# Designing a nanobody against a DUF86 domain-containing protein

The target, a DUF86 domain-containing protein: MTRDAAVLLDDILESIEKIEEYARGANERDFKSDGLMQDAILRRLELIGEAVKSIPEKTRSENPRVPWREIAGLRDVLIHAYFGVEPERVWKVVKRDLPALKREATRLRDSLKKR

The starting nanobody, numbered sequentially rather than by an antibody scheme: EVQLVESGGGLVQPGGSLRLSCAASGRTFDIYSMAWYRQAPGKGRELVAGIRISGSTKYADSVKGRFTISRDNAKNTLYLQMNSLRPEDTAVYYCAAGEMIFGSADGFPAEDMDYWGQGTLVTVSS

Computed backbone of the complex, before any changes:
């Protein structure tokens, strides 16, 4: 059974909150030297991408402001075949891209709860 | 670090065509979102077209159907094909690159672009 879009958005939000927890109190220098933190954050970014792929196309087409395709491919962009993982770029995604995703996912999840 | 150099600007008659190029040096293009902006005299800088890492594109309403953004990652070059040019397309055109993957839902805000070219002038005049 395909899960409700609201449940999938809750899963996305949970993964974002875990990333925030993992990065709490850390700066970029800390992140670049901590392979465990890097792996944990990358795993959560992968889970976000997987959850987005499961959201029904109707929901995605009704919310074109969200960059669904880019989120679904997030892991593949961050893990480059020739360069491997670039921690500086992962950190920028966490600090620059993820807050916008959190806001949009929250708005959409709350919108769907009225059903 | 990336340096961006635009070329292909010039004087063209209304209805004509130009192809702008933006050559990058440094790291490969395939890790950046890229965009073209323009600034007409006395106006603010505005988005013309953007292309994300995924290949998805966005166009300003004023250029849809006339302009095409594309990229050649092997050559580290971004292109803007401009057809059916009008006098209101007269501006300095800037190439920009950003490390964001999906940024804001509004597309390509200029404040999120990390690297900028110097610009190339396009004049559309009869």
């Amino acid at each position: 059974m395909t899960r409700d879009a609201a449940v999938l958005l809750d899963d996305i939000l949970e993964s974002i909150e875990k990333i925030e927890e993992y990065a709490r109190g850390a700066n970029e220098r800390d992140f670049k030297s901590d392979g465990l933190m890097q792996d944990a954050i990358l795993r959560r970014l992968e889970l976000i991408g997987e959850a987005v792929k499961s959201i029904p196309e109707k929901t995605r087409s009704e919310n074109p402001r969200v960059p669904w395709r880019e989120i679904a491919g997030l892991r593949d962009v961050l893990i480059h075949a020739y360069f491997g993982v670039e921690p500086e770029r992962v950190w920028k995604v966490v600090k620059r891209d993820l807050p916008a995703l959190k806001r949009e996912a929250t708005r959409l999840r709350d919108s769907l709860k009225k059903r | 670090e990336v340096q961006l150099v635009e070329s292909g600007g010039g004087l063209v008659q209304p209805g004509g065509s130009l192809r702008l190029s933006c050559a990058a040096s440094g790291r490969t293009f395939d890790i950046y979102s890229m965009a073209w902006y323009r600034q007409a005299p006395g106006k603010g800088r505005e988005l013309v077209a953007g292309i994300r890492i995924s290949g998805s594109t966005k166009y300003a309403d004023s250029v849809k159907g006339r302009f095409t953004i594309s990229r050649d990652n092997a050559k580290n070059t971004l292109y803007l094909q401009m057809n059916s040019l009008r006098p209101e397309d007269t501006a300095v055109y800037y190439c920009a690159a950003g490390e964001m993957i999906f940024g804001s839902a509004d597309g390509f805000p200029a404040e999120d672009m990390d690297y900028w070219g110097q610009g190339t002038l396009v004049t559309v005049s009869s």

Every structure here, and every gain, loss or tie in binding, is computed rather than measured.

## CDR3 and the target's helices

Problem: Does the Ala105Leu variant bind less well than the starting nanobody?

Solution: No, it is predicted to bind better, and becomes the current lead. In CDR3, alanine rests against target Arg65, whereas leucine reaches target Pro67, Ala100 and Glu104. The longer nonpolar side chain probably covers surface that a methyl group cannot.

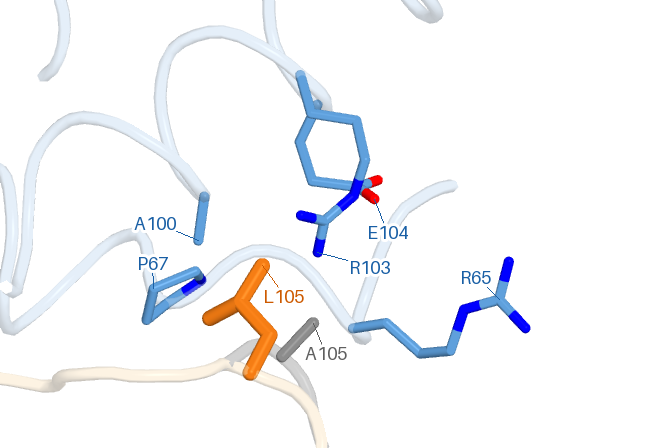
Ala105Leu, with the old side chain gray, the new one orange, and target residues including Arg65, Pro67, Ala100 and Glu104 blue. Throughout, dashed lines are the polar contacts of just the one model drawn; the text follows the consensus of the predictions, so the two can differ.

Problem: Is Phe102Ala expected to increase affinity?

Solution: No; a decrease is expected. The ring lies against target Pro67, Glu70, Ile71, Asp97 and Leu101, while alanine keeps only the backbone hydrogen bond to Asp97. Emptying this largely hydrophobic pocket apparently outweighs a new salt bridge from binder Asp106 to target Arg103.

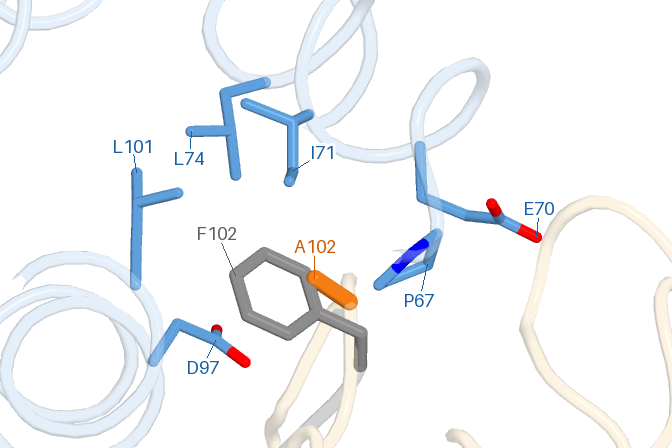
Phe102Ala beside target Pro67, Ile71, Asp97 and Leu101.

Problem: Would you estimate that Ile101Gly improves, impairs or maintains binding?

Solution: It likely impairs binding severely. Binder Ile101 touches target Val77 and Val93, and its backbone hydrogen-bonds to Asp97. With glycine, the nanobody cannot be placed reliably, plausibly because hydrophobic bulk disappears and the loop loosens.

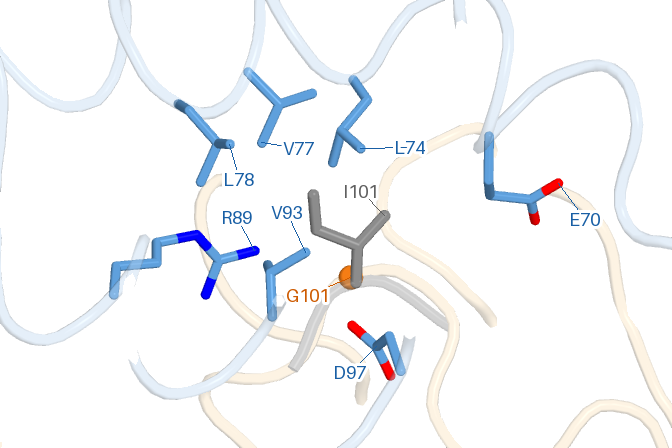
Ile101Gly near target Leu74, Val77, Val93 and Asp97.

Problem: Does Phe102Arg bind less well than the current lead?

Solution: Yes, predicted binding is far weaker, and no dependable complex emerges. The pocket lined by target Pro67, Ile71 and Leu101 probably offers a buried charge little compensation for leaving water, even with Asp97 nearby.

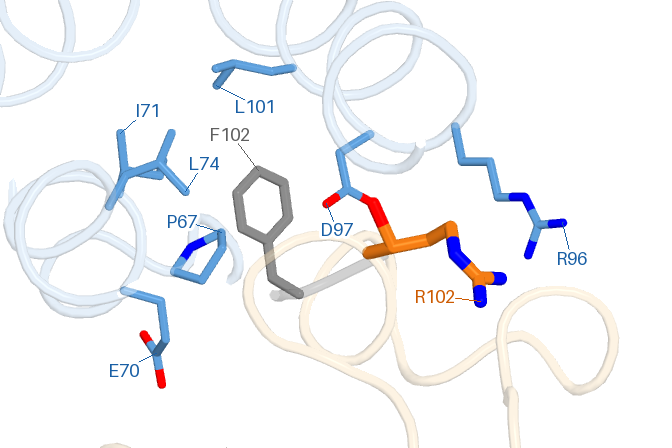
Phe102Arg among target Pro67, Ile71, Asp97 and Leu101.

## The three loops and the charged rim

Problem: Are Arg52Asn, Ser54Glu, Glu99Trp and Phe102Thr together expected to raise affinity?

Solution: No; a large drop is expected, with the binding geometry uncertain. The mutations remove binder Glu99's salt bridge to target Lys92, shrink the pocket residue, and make CDR2 more negative beside target Glu70. Any of these could contribute.

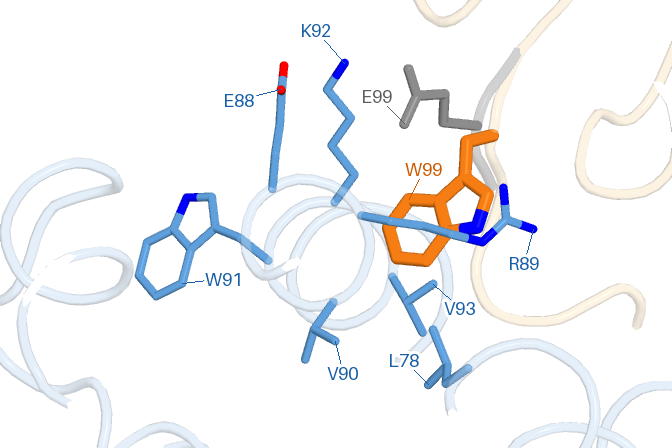
Glu99Trp, overlaid on the earlier pose, near target Arg89, Lys92 and Val93.

Problem: Should Ile31Val, Ser54Thr and Met100Leu improve, impair or maintain binding?

Solution: They likely maintain it, and the current lead stays. Val31 keeps the backbone hydrogen bond to target Arg89, and Thr54 still hydrogen-bonds to target Glu70. Leu100 meets target Lys92 and Asp97 instead of Arg96, which gains a salt bridge with binder Asp112. Similar side chains seem tolerated here.

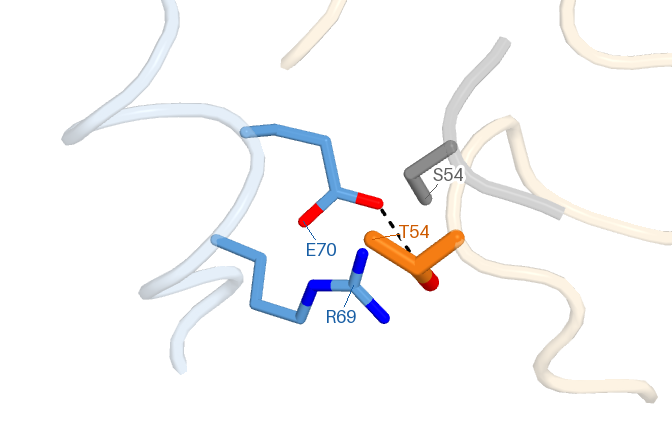
Ser54Thr beside target Arg69 and Glu70.

Problem: Does a variant with Arg27Glu, Phe102Trp, Gly103Asn and Asp112Arg bind less well?

Solution: Yes, it is predicted to bind much less well, with no trustworthy pose. Binder Arg27 had paired with target Glu86, and binder Asp112 had a backbone hydrogen bond to target Arg96, so both charge reversals may cause repulsion. The larger residues at 102 and 103 might also crowd target Asp97.

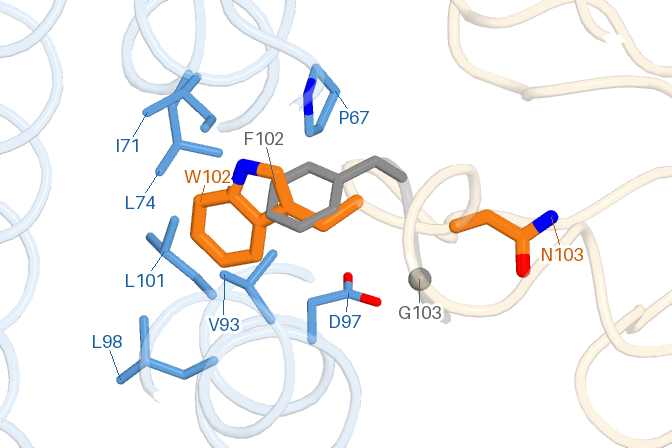
Phe102Trp and Gly103Asn near target Ile71, Asp97 and Leu101.

Problem: Are Ile53Val, Ser56Arg, Met100Phe and Phe102Ile expected to increase affinity?

Solution: No; little change is expected, and none is kept. Val53 still grazes target Arg89, Phe100 still leans on target Arg96, and Arg56 replaces a hydrogen bond to target Glu70 with a salt bridge. Ile102 contacts target Ile71, Leu74 and Asp97, suggesting that, in this combination, the pocket accepts a nonaromatic hydrophobic residue.

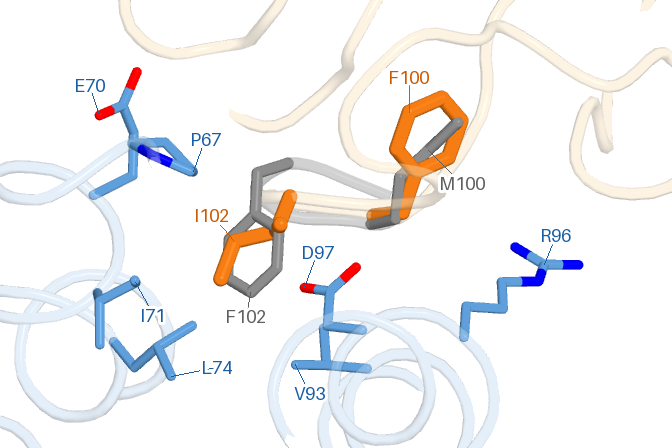
Phe102Ile and Met100Phe with target Ile71, Leu74, Arg96 and Asp97.

Problem: Would Asp30Ser, Tyr32Phe and Ser56Ile improve, impair or maintain binding?

Solution: They likely improve it, and this variant becomes the current lead. CDR1 positions 30 and 32 make no lasting contact before or after, and Ile56 merely brushes target Glu70, where serine had hydrogen-bonded. The benefit may be indirect: binder Arg52 gains a salt bridge to target Glu70, Ile31 settles against target Arg89, and Ser104 gains a backbone hydrogen bond to target Arg103. No single mutation can be credited.

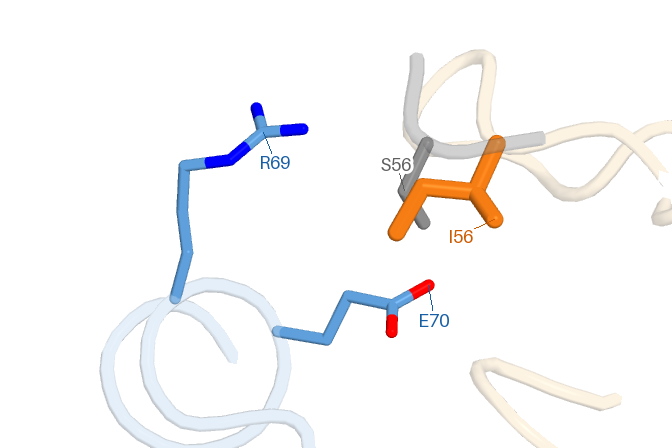
Ser56Ile beside target Arg69 and Glu70.

Problem: Does adding Thr28Ile, Ile56Ser and Ala110Glu weaken binding?

Solution: Yes, weaker binding is predicted. None of the new residues steadily engages the target, so the restored Ser56 does not recover its hydrogen bond. Binder Arg52 and Ser104 lose their links to target Glu70 and Arg103, which may explain the decline.

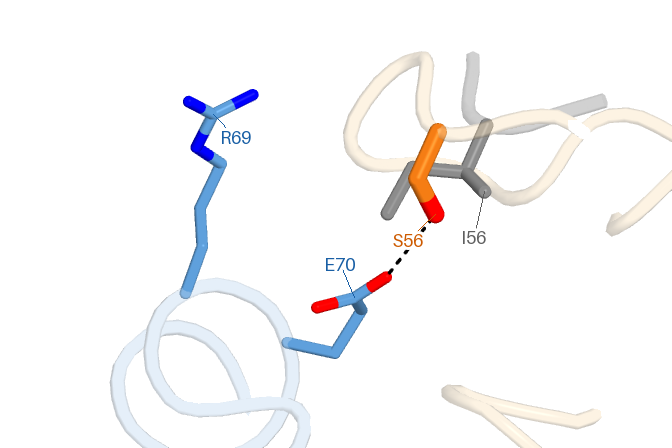
Ile56Ser beside target Arg69 and Glu70.

## Around target Glu70, Arg96 and Asp97

Problem: Are Arg52Asn, Gly98Asp and Leu105Phe expected to strengthen binding?

Solution: No; a steep loss is expected, and the complex is poorly defined. Asparagine cannot preserve the salt bridge to target Glu70. Aspartate adds bulk and charge where glycine skimmed target Arg96, and phenylalanine may fit target Pro67 and Ala100 less well than leucine. These effects cannot be separated.

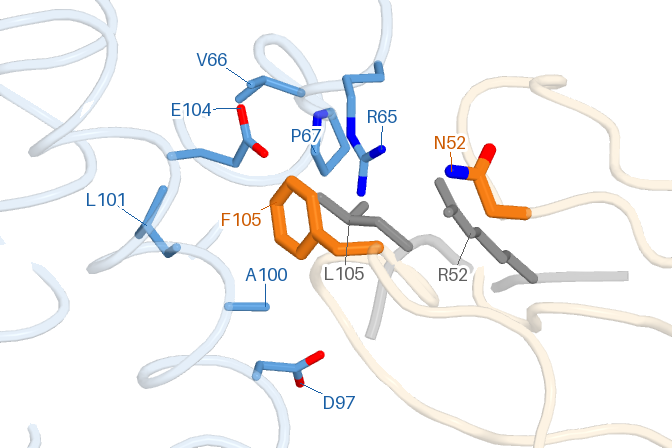
Leu105Phe and Arg52Asn with target Arg65, Pro67, Ala100 and Glu104.

Problem: Do you expect Arg27Glu, Ile31Thr and Phe102His to improve, impair or maintain binding?

Solution: They likely impair it greatly, leaving no convincing pose. Glu27 may repel arginine's former partner, target Glu86. The other mutations bring more polar side chains to the packing against target Arg89 and to the hydrophobic pocket.

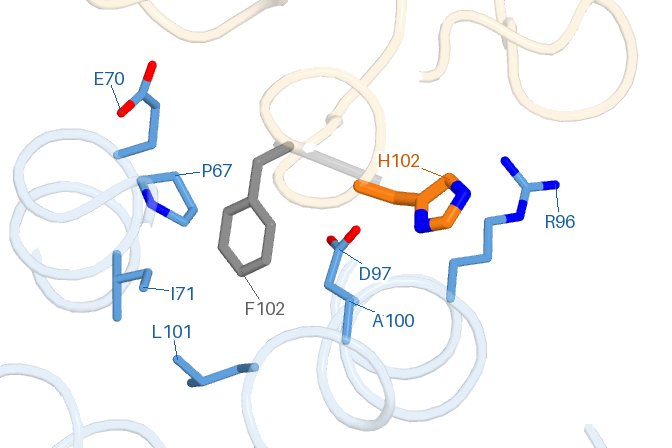
Phe102His among target Pro67, Ile71, Asp97 and Leu101.

Problem: Does the variant with Phe102Ala, Gly103Ser and Ser104Ala bind less well?

Solution: Yes, computed binding is much poorer, with no reliable placement. In the current lead, this stretch makes backbone hydrogen bonds to target Asp97 and Arg103. Losing the ring was already unfavorable alone, and changing its neighbors may further disturb the loop.

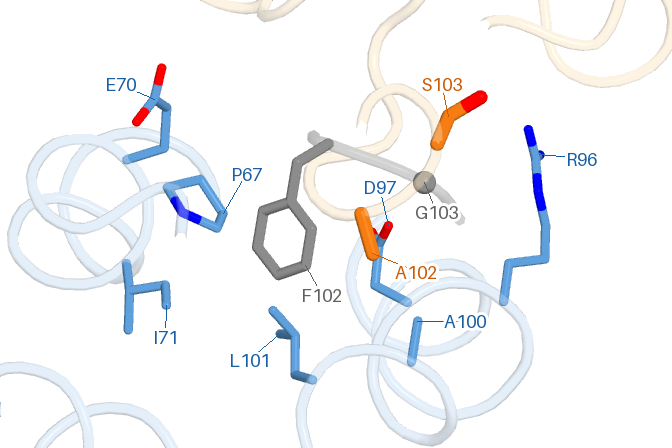
Phe102Ala and Gly103Ser near target Pro67, Ile71 and Asp97.

Problem: Is Arg52Met expected to increase affinity?

Solution: No; a large decrease is expected. Methionine gives up the salt bridge to target Glu70 and only grazes Pro67. Binder Ile31 and Ser104 also lose their hold on target Arg89 and Arg103, although binder Asp106 now pairs with Arg103. In this setting, leaving Glu70 without a replacement partner appears costly.

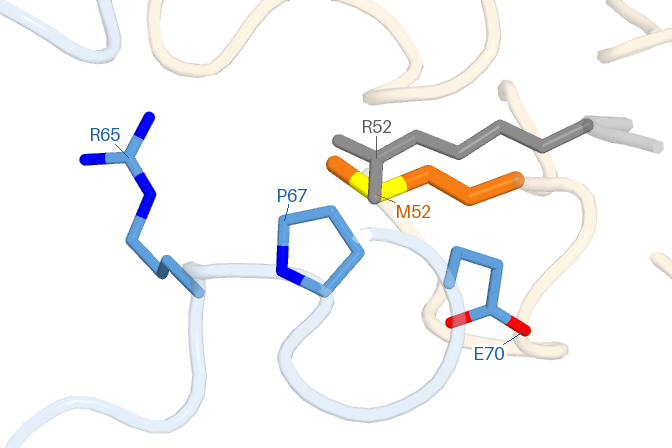
Arg52Met near target Arg65, Pro67 and Glu70.

Problem: Will Arg27Tyr, Glu99Gly, Asp106Glu and Asp114Ile improve, impair or maintain binding?

Solution: They likely impair it sharply, and no credible complex results. Binder Arg27, Glu99 and Asp114 had supplied salt bridges to target Glu86, Lys92 and Arg96. Removing those charges together probably undermines the rim of the interface.

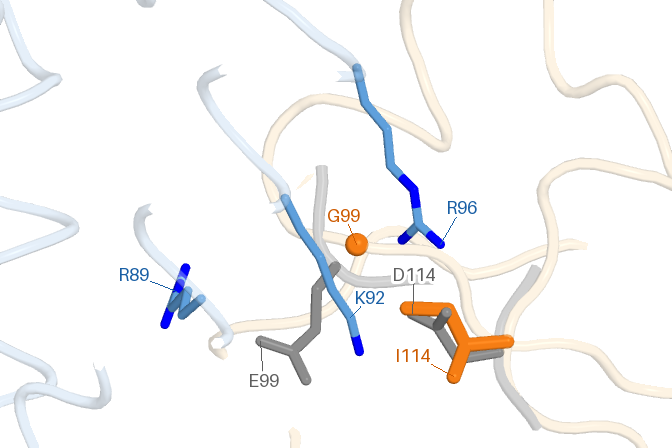
Glu99Gly and Asp114Ile, overlaid on the earlier pose, with target Arg89, Lys92 and Arg96.

Problem: Does combining Arg52Met, Ile53Ser, Phe102Met and Gly103Ser weaken binding?

Solution: No, predicted binding is far better, and this variant becomes the current lead. The pose shifts. Met52 lies against target Glu70, while Ser53 hydrogen-bonds to it, a bond isoleucine did not make. Binder Ser54 adds a backbone hydrogen bond there too. Met102 occupies the pocket, reaches target Ala100 and keeps the backbone bond to Asp97, although binder Ser103 and Ile31 lose their contacts.

Since Arg52Met alone was strongly unfavorable, its effect seems to depend on its companions. The new hydrogen bonds may replace the salt bridge, but the gain belongs to the whole set.

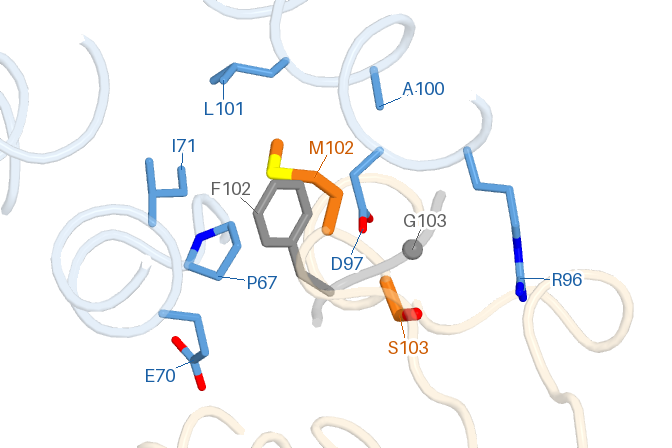
Phe102Met and Gly103Ser with target Pro67, Ile71, Asp97, Ala100 and Leu101.

Problem: Are Ile101Val, Asp106Tyr and Asp112Leu expected to raise affinity?

Solution: No; a decrease is expected. Val101 retains isoleucine's contacts with target Ile71, Leu74 and Asp97, and position 112 still just brushes target Arg96. Tyr106 trades a salt bridge to target Arg103 for a hydrogen bond and touches target Ala100, which binder Leu105 no longer reaches. That exchange may contribute to the loss.

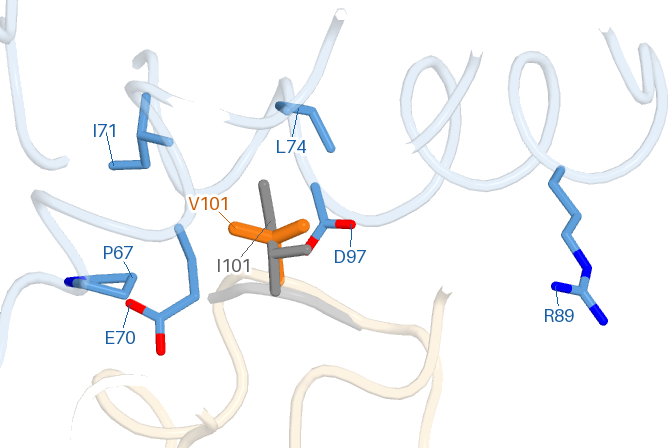
Ile101Val beside target Glu70, Ile71, Leu74 and Asp97.

## The whole interface

The best design carries Asp30Ser, Tyr32Phe, Arg52Met, Ile53Ser, Ser56Ile, Phe102Met, Gly103Ser and Ala105Leu. It is predicted to bind far better than the start, with a confidently modelled interface.

Its sequence: EVQLVESGGGLVQPGGSLRLSCAASGRTFSIFSMAWYRQAPGKGRELVAGIMSSGITKYADSVKGRFTISRDNAKNTLYLQMNSLRPEDTAVYYCAAGEMIMSSLDGFPAEDMDYWGQGTLVTVSS

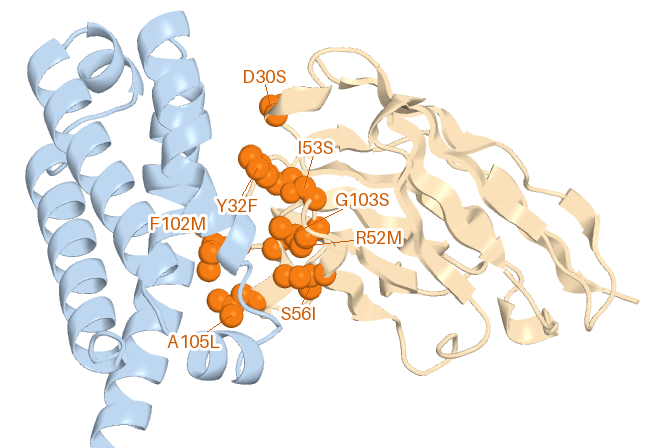
The final complex, with the target pale blue, the binder pale orange and the changed side chains as orange spheres.

The predictions favor a hydrophobic CDR3 core: Ile101 against target Ile71 and Leu74, a sizeable nonpolar residue such as methionine or phenylalanine at 102, and leucine at 105 against target Ala100 and Glu104. Backbone hydrogen bonds from 101 and 102 tie this core to target Asp97.

Around it, they favor polar CDR2 partners for target Glu70, either Arg52 or Ser53 alongside Ser54. They also favor complementary charges, with binder Arg27, Glu99, Asp106 and Asp114 facing target Glu86, Lys92, Arg103 and Arg96, respectively, although these positions were changed only in combinations.

They disfavor glycine at 101, alanine or arginine at 102, stripping or reversing the rim's charges, and removing Arg52 without giving target Glu70 a new partner.